The target was a DUF6566 domain-containing protein from Pseudomonas, possibly a single domain of it: MRSRSEQHTVMDDYKGYDIAVRITGPTDKDAGKGFTATISISKNGEEVFPTFKESDTSHRTDDEAVQAGITIARQEIDKLD

The starting antibody Fv, with VH and VL each numbered sequentially, was: VH: QVKLQQSGAEFVKAGASVKLSCKTSGYTSNVFSVHWVKQSPGQGLEWIGEIYVRIGKTNYNQKFKGKATLTVDKSSSTAYMHLNSLTSEDSAVYYCTSYKWFDESWGQGTTVTVSS VL: DIELTQSPLSLPVSLGDQASISCTSSQSLKYSNYSNSLHWYLQKPGQSPKLLIYTTDDLDSGVPDRFSGSGSGTDFTLKISRVEAADLGIYFCSQKYKGVTTFGGGTKLEIK

Predicted starting complex, target first:
């Protein structure tokens, strides 16, 4: 475990929208917290939703958080059809 | 890393206008906005508005509609804020900030002092 | 517009104390089963504001883990487990809703 939270951003394209998912990992003090996903969705350089995060949910692994964030983002975009 | 360099201090008379600039280095991606924030002496932060650089779309705090106009010059990577009809209430430090995919940068601030 | 109310306005502490700062939103910041972004900034004397905590409880890169955030809906808290001199300044919460960003009124953390 590292002494500071780890972060990275994964990008995706879906139905003409740009998706960014920021993954935040646990710190040394919060080693049991898991990974969280913060989601940003834009189109043509304009933010479509406010940036948001899963409430009360964390994931055991980085890969699980990435997949969850992308899945949620794509689901929210699908609701705009 | 985006760095923001704001224009120098402004000392102006009431009733005049001022145009503040915010030059960015390292502009990159297709998702990018610039925000402007006012901080009066001893006061908190007031969001003035934002401009989406790629398409020029703006959103304003209702309080600042008619007072502030945001523009961007893509060729010089510079965002501008025009403040009109200045009064002593406009005396403040004005910040620009940039946002790109969770990355946020703040300029150093520009002080505007309005004399009667 | 959503109003953010911070308390206390001023928080005098000794080095090593725990500190707790509150931010209350006039409307819930939840979106469906998600949290809308509530962020925390620190403005050190003579400096621009800098992001500390994003989306309630995630520390920005390089922020020490003695800082923590919590909350949901309308009530949010920033805590410092052991205040250091570098933590002095004004703390602001912020949020963005329907294209409009608002800031809390600020909490000045200062040494007794």
């Amino acid at each position: 475990m590292r002494s500071r939270s780890e972060q990275h951003t994964v990008m995706d394209d879906y139905k003409g929208y740009d998706i960014a998912v920021r993954i935040t990992g646990p710190t040394d003090k919060d080693a049991g917290k898991g990974f969280t996903a913060t989601i940003s969705i834009s189109k043509n350089g304009e933010e479509v939703f406010p940036t948001f995060k899963e409430s009360d949910t964390s994931h055991r692994t980085d890969d699980e958080a990435v997949q969850a964030g992308i899945t949620i983002a794509r689901q929210e975009i699908d609701k705009l059809d | 890393q985006v760095k923001l360099q704001q224009s120098g201090a402004e000392f102006v008379k009431a009733g005049a206008s001022v145009k503040l600039s915010c030059k960015t280095s390292g502009y990159t991606s297709n998702v990018f906005s610039v925000h402007w924030v006012k901080q009066s002496p001893g006061q908190g932060l007031e969001w003035i508005g934002e401009i989406y650089v790629r398409i020029g779309k703006t959103n304003y705090n209702q309080k600042f509609k008619g007072k502030a106009t945001l523009t961007v010059d893509k060729s010089s990577s510079t965002a501008y804020m025009h403040l009109n009809s200045l009064t002593s209430e406009d005396s403040a430090v004005y910040y620009c900030t940039s946002y790109k995919w969770f990355d946020e940068s703040w300029g150093q601030g520009t002080t505007v002092t309005v004399s009667s | 517009d959503i109003e953010l109310t911070q308390s206390p306005l001023s928080l005098p502490v000794s080095l090593g104390d725990q500190a707790s700062i509150s931010c209350t939103s006039s409307q819930s910041l939840k979106y469906s089963n998600y949290s809308n972004s509530l962020h925390w900034y620190l403005q050190k004397p003579g400096q621009s504001p800098k992001l500390l905590i994003y989306t309630t409880d995630d520390l920005d890169s390089g922020v020490p883990d003695r800082f923590s955030g919590s909350g949901s809906g309308t009530d949010f808290t920033l805590k410092i487990s052991r205040v250091e001199a570098a933590d002095l300044g004004i703390y602001f919460c912020s949020q963005k809703y329907k294209g409009v960003t608002t800031f809390g009124g600020g909490t000045k953390l200062e040494i007794k």

All structures and mutation effects here were inferred from computer predictions, not measured.

## Variant 1: VH F102W, VL L59V

The predicted interaction kept about the parent's strength, so the parent stayed. In CDR-H3, W102 covered much the same target strand surface as phenylalanine, including A20, R22 and T38, and added a hydrogen bond to T9. In CDR-L2, V59 lost the backbone hydrogen bonds to target S5 and Q7. Gain and loss may have cancelled.

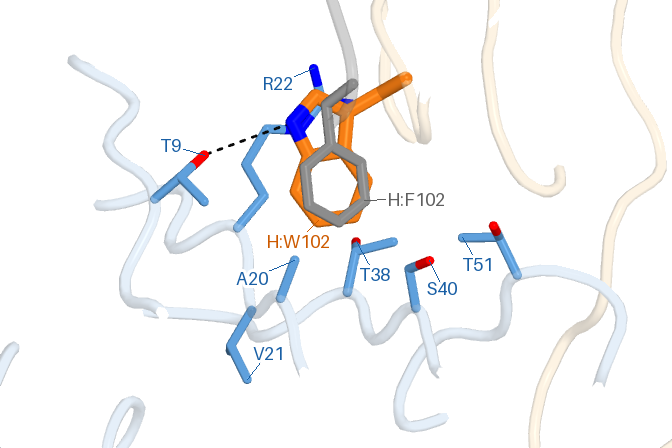
VH F102W near target T9, A20, R22 and T38, with the old side chain gray, the new one orange and target residues blue. The close-ups each come from a single predicted structure, whose polar contacts are dashed; only those that persist from model to model count as bonds in the text.

## Variant 2: VL D57Q

For predicted binding, this mutation was harmful and was dropped. D57 in CDR-L2 had formed a salt bridge with target K53, whereas glutamine only rested against it. VL T55 also lost its backbone hydrogen bond to K53. The short, charged aspartate probably fitted this lysine better.

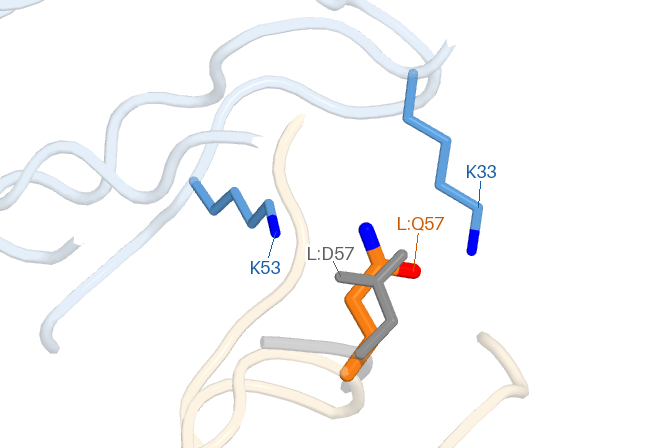
VL D57Q with target K33 and K53.

## Variant 3: VH W101G, VL D58N

Together these made for an essentially unchanged binder in the model, and the parent was retained. Glycine gave up the CDR-H3 tryptophan's packing on target M11, D18, I19 and A20. VL N58 traded salt bridges with target K33 and K53 for hydrogen bonds to T38 and K53. Either the large ring was dispensable or other changes compensated.

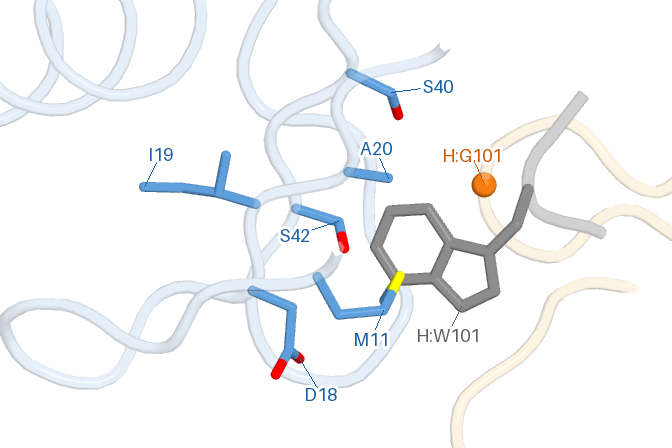
VH W101G with target M11, D18, I19, A20 and S40.

## Variant 4: VH Y99L, VL S61K

The modelled interaction held roughly level, and neither mutation was kept. VH Y99 had only grazed target S40 and T51, and leucine made no lasting contact. VL position 61 merely brushed target Q7 as either serine or lysine. Both positions seemed peripheral.

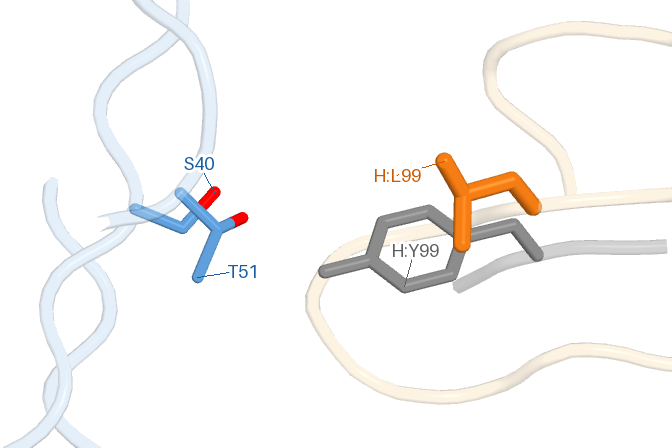
VH Y99L with target S40 and T51.

## Variant 5: VL Y31L, VL D58Y

This pair hurt predicted binding and was discarded. In CDR-L1, Y31 had packed on target F49 and hydrogen-bonded to E76, and leucine, shorter and without a hydroxyl, did neither. Y58 lay against target R2 and K53 but lacked aspartate's salt bridges. Either mutation could have been responsible.

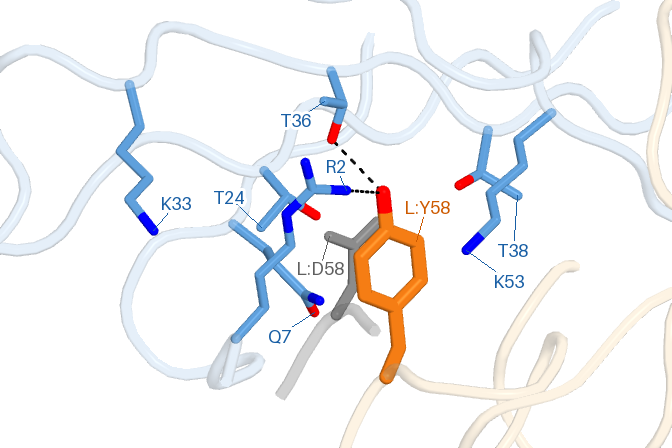
VL D58Y with target R2, K33, T36 and K53.

## Variant 6: VH I55T

The result was predicted to bind about as well as the parent, which stayed. Isoleucine in CDR-H2 had hardly reached the target loop at N44 and E46, while threonine hydrogen-bonded to E46. An exposed hydrogen bond competes with water, which may explain the lack of benefit.

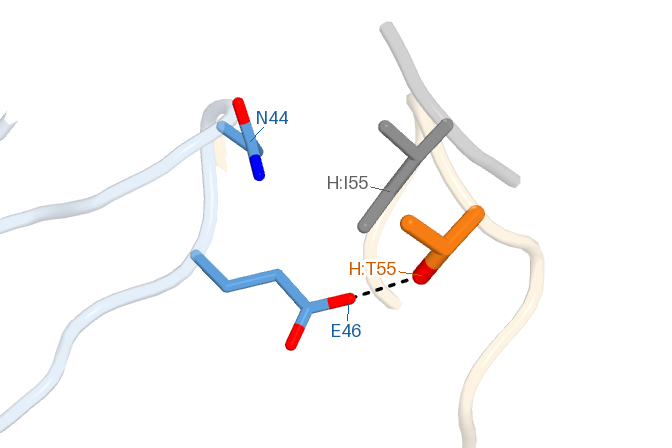
VH I55T with target N44 and E46.

## Variant 7: VH R54N, VH K57D

The computed interaction lost strength, so the pair was rejected. Position 54 was marginal with either residue. VH K57, however, had formed a salt bridge with target E46, and aspartate put a negative charge beside that glutamate. Repulsion was the likelier cause, though it was not tested alone.

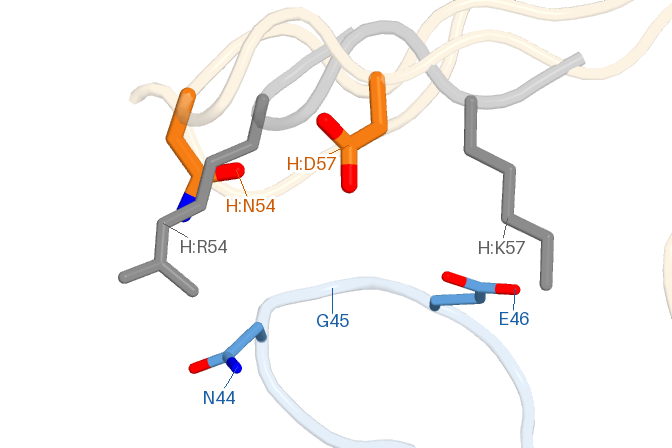
VH K57D and R54N with target N44, G45 and E46.

## Variant 8: VH N30S, VL Y34R

For predicted binding these were inconsequential, and the parent stood. VH position 30 stayed off the target. VL R34 kept tyrosine's packing on target F52 and K53 and replaced its hydrogen bond to E76 with a salt bridge. It also lost target I72 and approached the positive K79, plausibly an even trade.

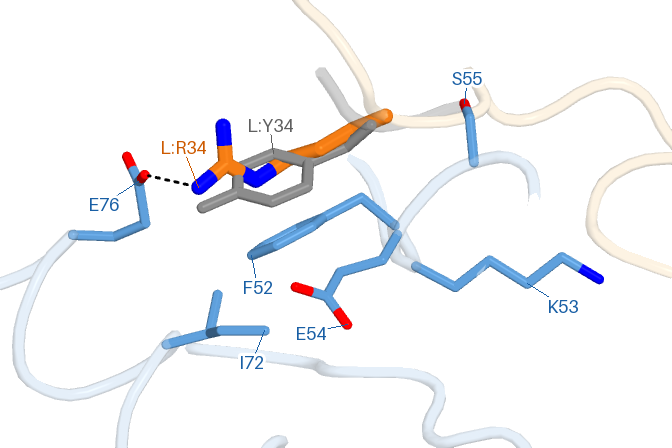
VL Y34R with target F52, K53, I72 and E76.

## Variant 9: VL K98V

This mutation made for a better predicted binder, which became the parent. Lysine in CDR-L3 had only skimmed target P50, whereas valine packed along the loop of E47, V48, F49 and P50. That largely nonpolar stretch probably suited a compact hydrophobic side chain better than a flexible, charged one.

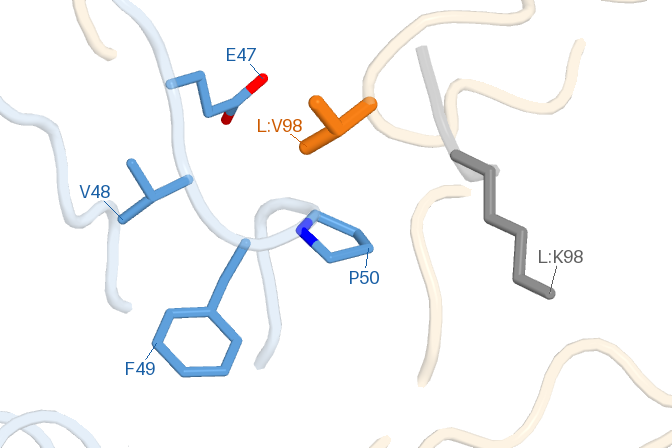
VL K98V with target E47, V48, F49 and P50.

## Variant 10: VL S37E, VL D58E

The predicted interaction was weaker than the new parent's, and both mutations were dropped. E37 pressed on target P50 and T51, which serine had scarcely touched. E58 kept the salt bridge to target K53 but left T24, and VL T55 lost its backbone bond to K53. An unpaired charge at 37 or extra length at 58 may have been the cost.

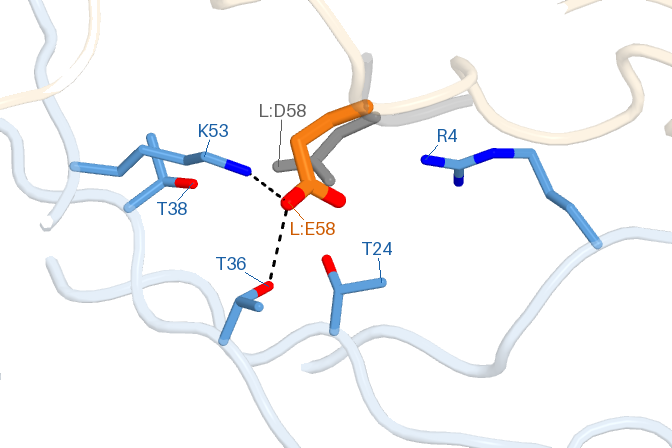
VL D58E with target T24, T36 and K53.

## Variant 11: VL D57E

Even this conservative mutation harmed modelled binding, so aspartate stayed. Glutamate preserved the salt bridge with target K53 and added packing against it, so the contacts did not explain the decline. Charge alone was apparently insufficient, and side-chain length may have mattered.

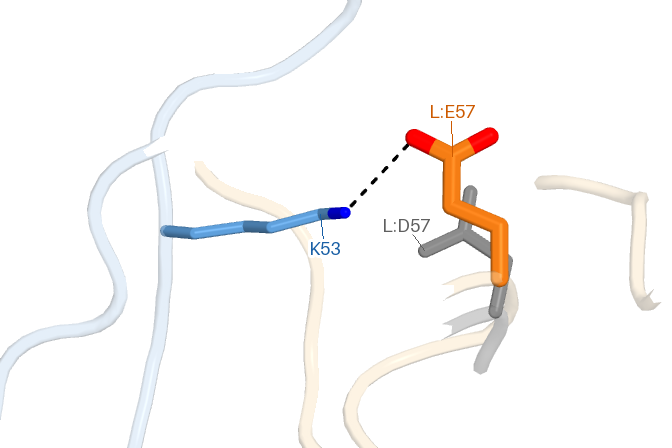
VL D57E with target K53.

## Variant 12: VL S35G, VL V98K

These gave a worse predicted binder and were not kept. G35 in CDR-L1 retained the backbone-to-backbone hydrogen bond with target K53 but lost the packing on it and the bond to S55. Restoring lysine at VL 98 removed the contacts with target E47 through P50. That reversal of an earlier gain could have sufficed, leaving glycine's effect uncertain.

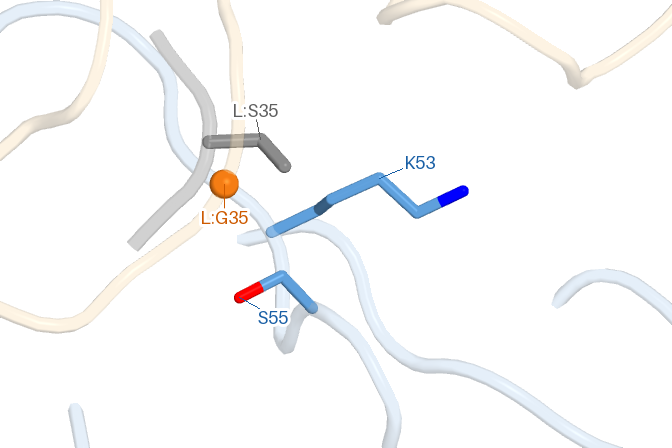
VL S35G with target K53 and S55.

## Variant 13: VH F32I, VH Y52T

The modelled interaction weakened, and the parent was retained. In CDR-H1, I32 touched target G45 as phenylalanine had. In CDR-H2, Y52 had lain against target E46, but threonine contacted G45 instead. Removing both aromatic rings probably left this loop less well covered.

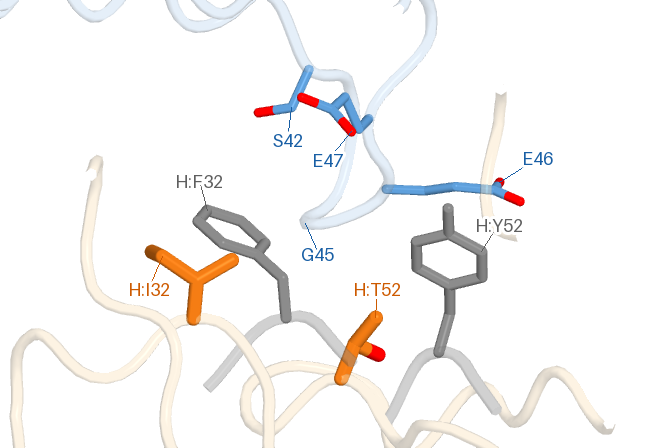
VH Y52T and F32I with target S42, G45, E46 and E47.

## Variant 14: VH W101F, VL N36G

For predicted binding the pair was beneficial, and both entered the parent. VH F101 kept target M11, D18, A20 and S40 while releasing I19 and S42. VL position 36 hardly touched target T51 before or after, but VL Y31 gained packing on P50 and E76, and VL K96 formed a salt bridge with E47. Glycine may have let CDR-L1 settle, or the smaller ring may have fitted better.

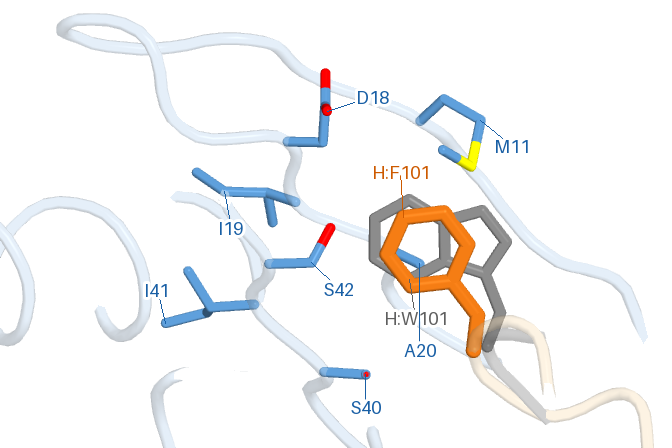
VH W101F with target M11, D18, A20, S40 and S42.

## Variant 15: VL S32R, VL S35E

The predicted binder was effectively unchanged, so neither was adopted. Unlike serine, R32 reached the target helix and formed a salt bridge with E76, though close to the positive K79. E35 kept the backbone pairing with target K53 but lost the hydrogen bonds to S55. These effects may have balanced.

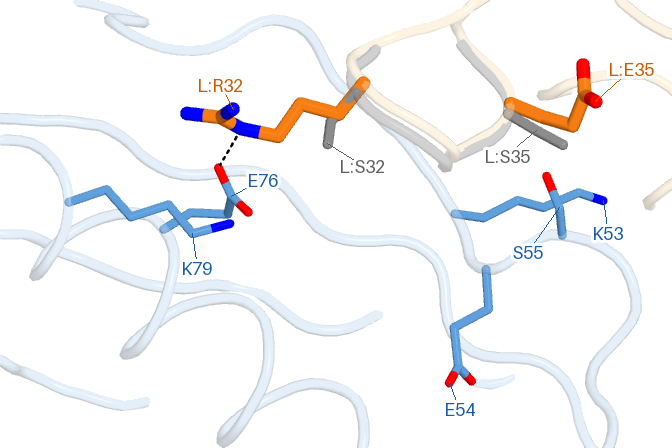
VL S35E and S32R with target K53, S55, E76 and K79.

## Variant 16: VL D57I

The computed interaction fell below the parent's, and the mutation was rejected. Isoleucine touched target K53 but could not pair with its charge, and VL T55 again lost its backbone bond to that lysine. With glutamine and glutamate also worse, this position seemed to need both aspartate's charge and its short reach.

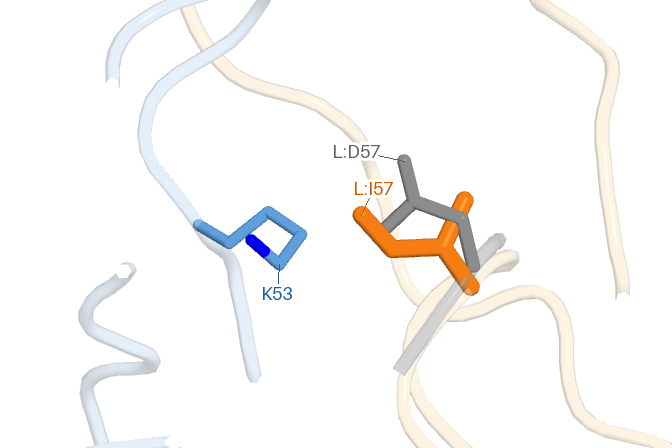
VL D57I with target K53.

## Variant 17: VL S35I, VL D58N

These mutations benefited predicted binding and were both carried forward. I35 kept the backbone pairing with target K53 and packed on K53 and S55 in place of serine's hydrogen bonds to S55. N58 exchanged its salt bridge for hydrogen bonds to target T38 and K53, while VL T55 gained packing on T38 and F52. A snugger fit around K53 was a plausible cause, but neither mutation was tested alone.

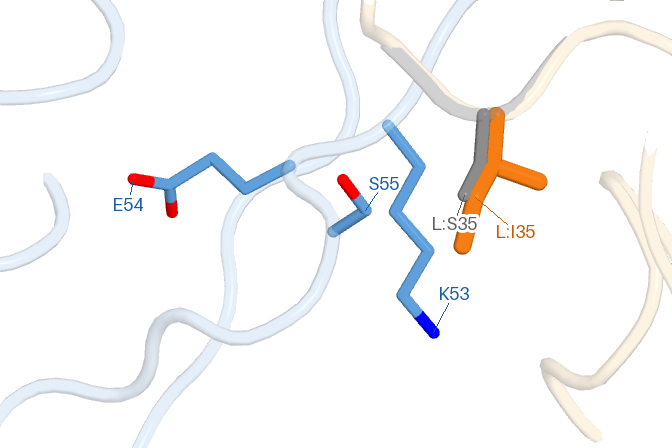
VL S35I with target K53, E54 and S55.

## What the predictions favored

The best design was variant 17, carrying VH W101F and VL S35I, N36G, D58N and K98V. It had a confidently modelled interface and was predicted to bind far better than the starting antibody.

Its sequence was: VH: QVKLQQSGAEFVKAGASVKLSCKTSGYTSNVFSVHWVKQSPGQGLEWIGEIYVRIGKTNYNQKFKGKATLTVDKSSSTAYMHLNSLTSEDSAVYYCTSYKFFDESWGQGTTVTVSS VL: DIELTQSPLSLPVSLGDQASISCTSSQSLKYSNYIGSLHWYLQKPGQSPKLLIYTTDNLDSGVPDRFSGSGSGTDFTLKISRVEAADLGIYFCSQKYVGVTTFGGGTKLEIK

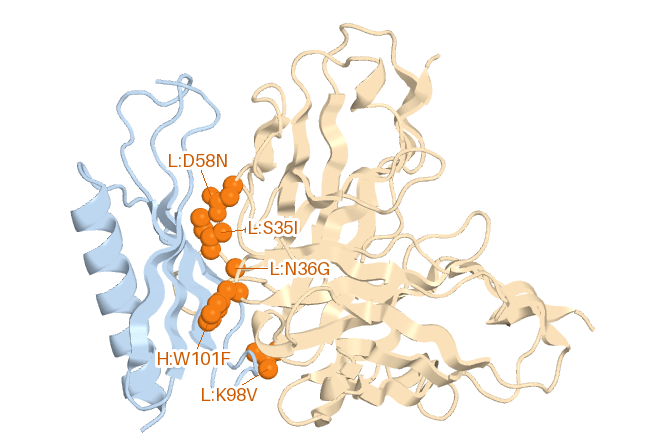
The final complex, with the target pale blue, the binder pale orange and side chains that differ from the start as orange spheres.

The predictions favored surrounding target K53 with aspartate at VL 57, a backbone hydrogen bond from VL 35, and close packing. Isoleucine at VL 35 with asparagine at VL 58 suited this site as a pair. On the target's V48 to P50 loop, a compact hydrophobe at VL 98 gave the only gain traced to a single mutation.

Aromatic rings carried much of the rest. VH F101 and F102 covered the target strands around A20 and S40, although glycine at 101 was tolerated alongside VL D58N, and F101 arrived together with VL G36. VL Y31 and Y34 spanned target F49, F52 and the helix bearing I72 and E76, while VH F32 and Y52 lined the G45 and E46 loop, with VH K57 supplying the opposite charge to E46.

The clearest things to avoid were glutamine, glutamate or isoleucine at VL 57 and lysine at VL 98. With less certainty, since they came in pairs, the predictions also disfavored an acid at VH 57 or VL 37, longer side chains at VL 58, and losing the rings at VL 31, VH 32 and VH 52. Variants that added a salt bridge to target E76 or a hydrogen bond to E46 brought no predicted gain.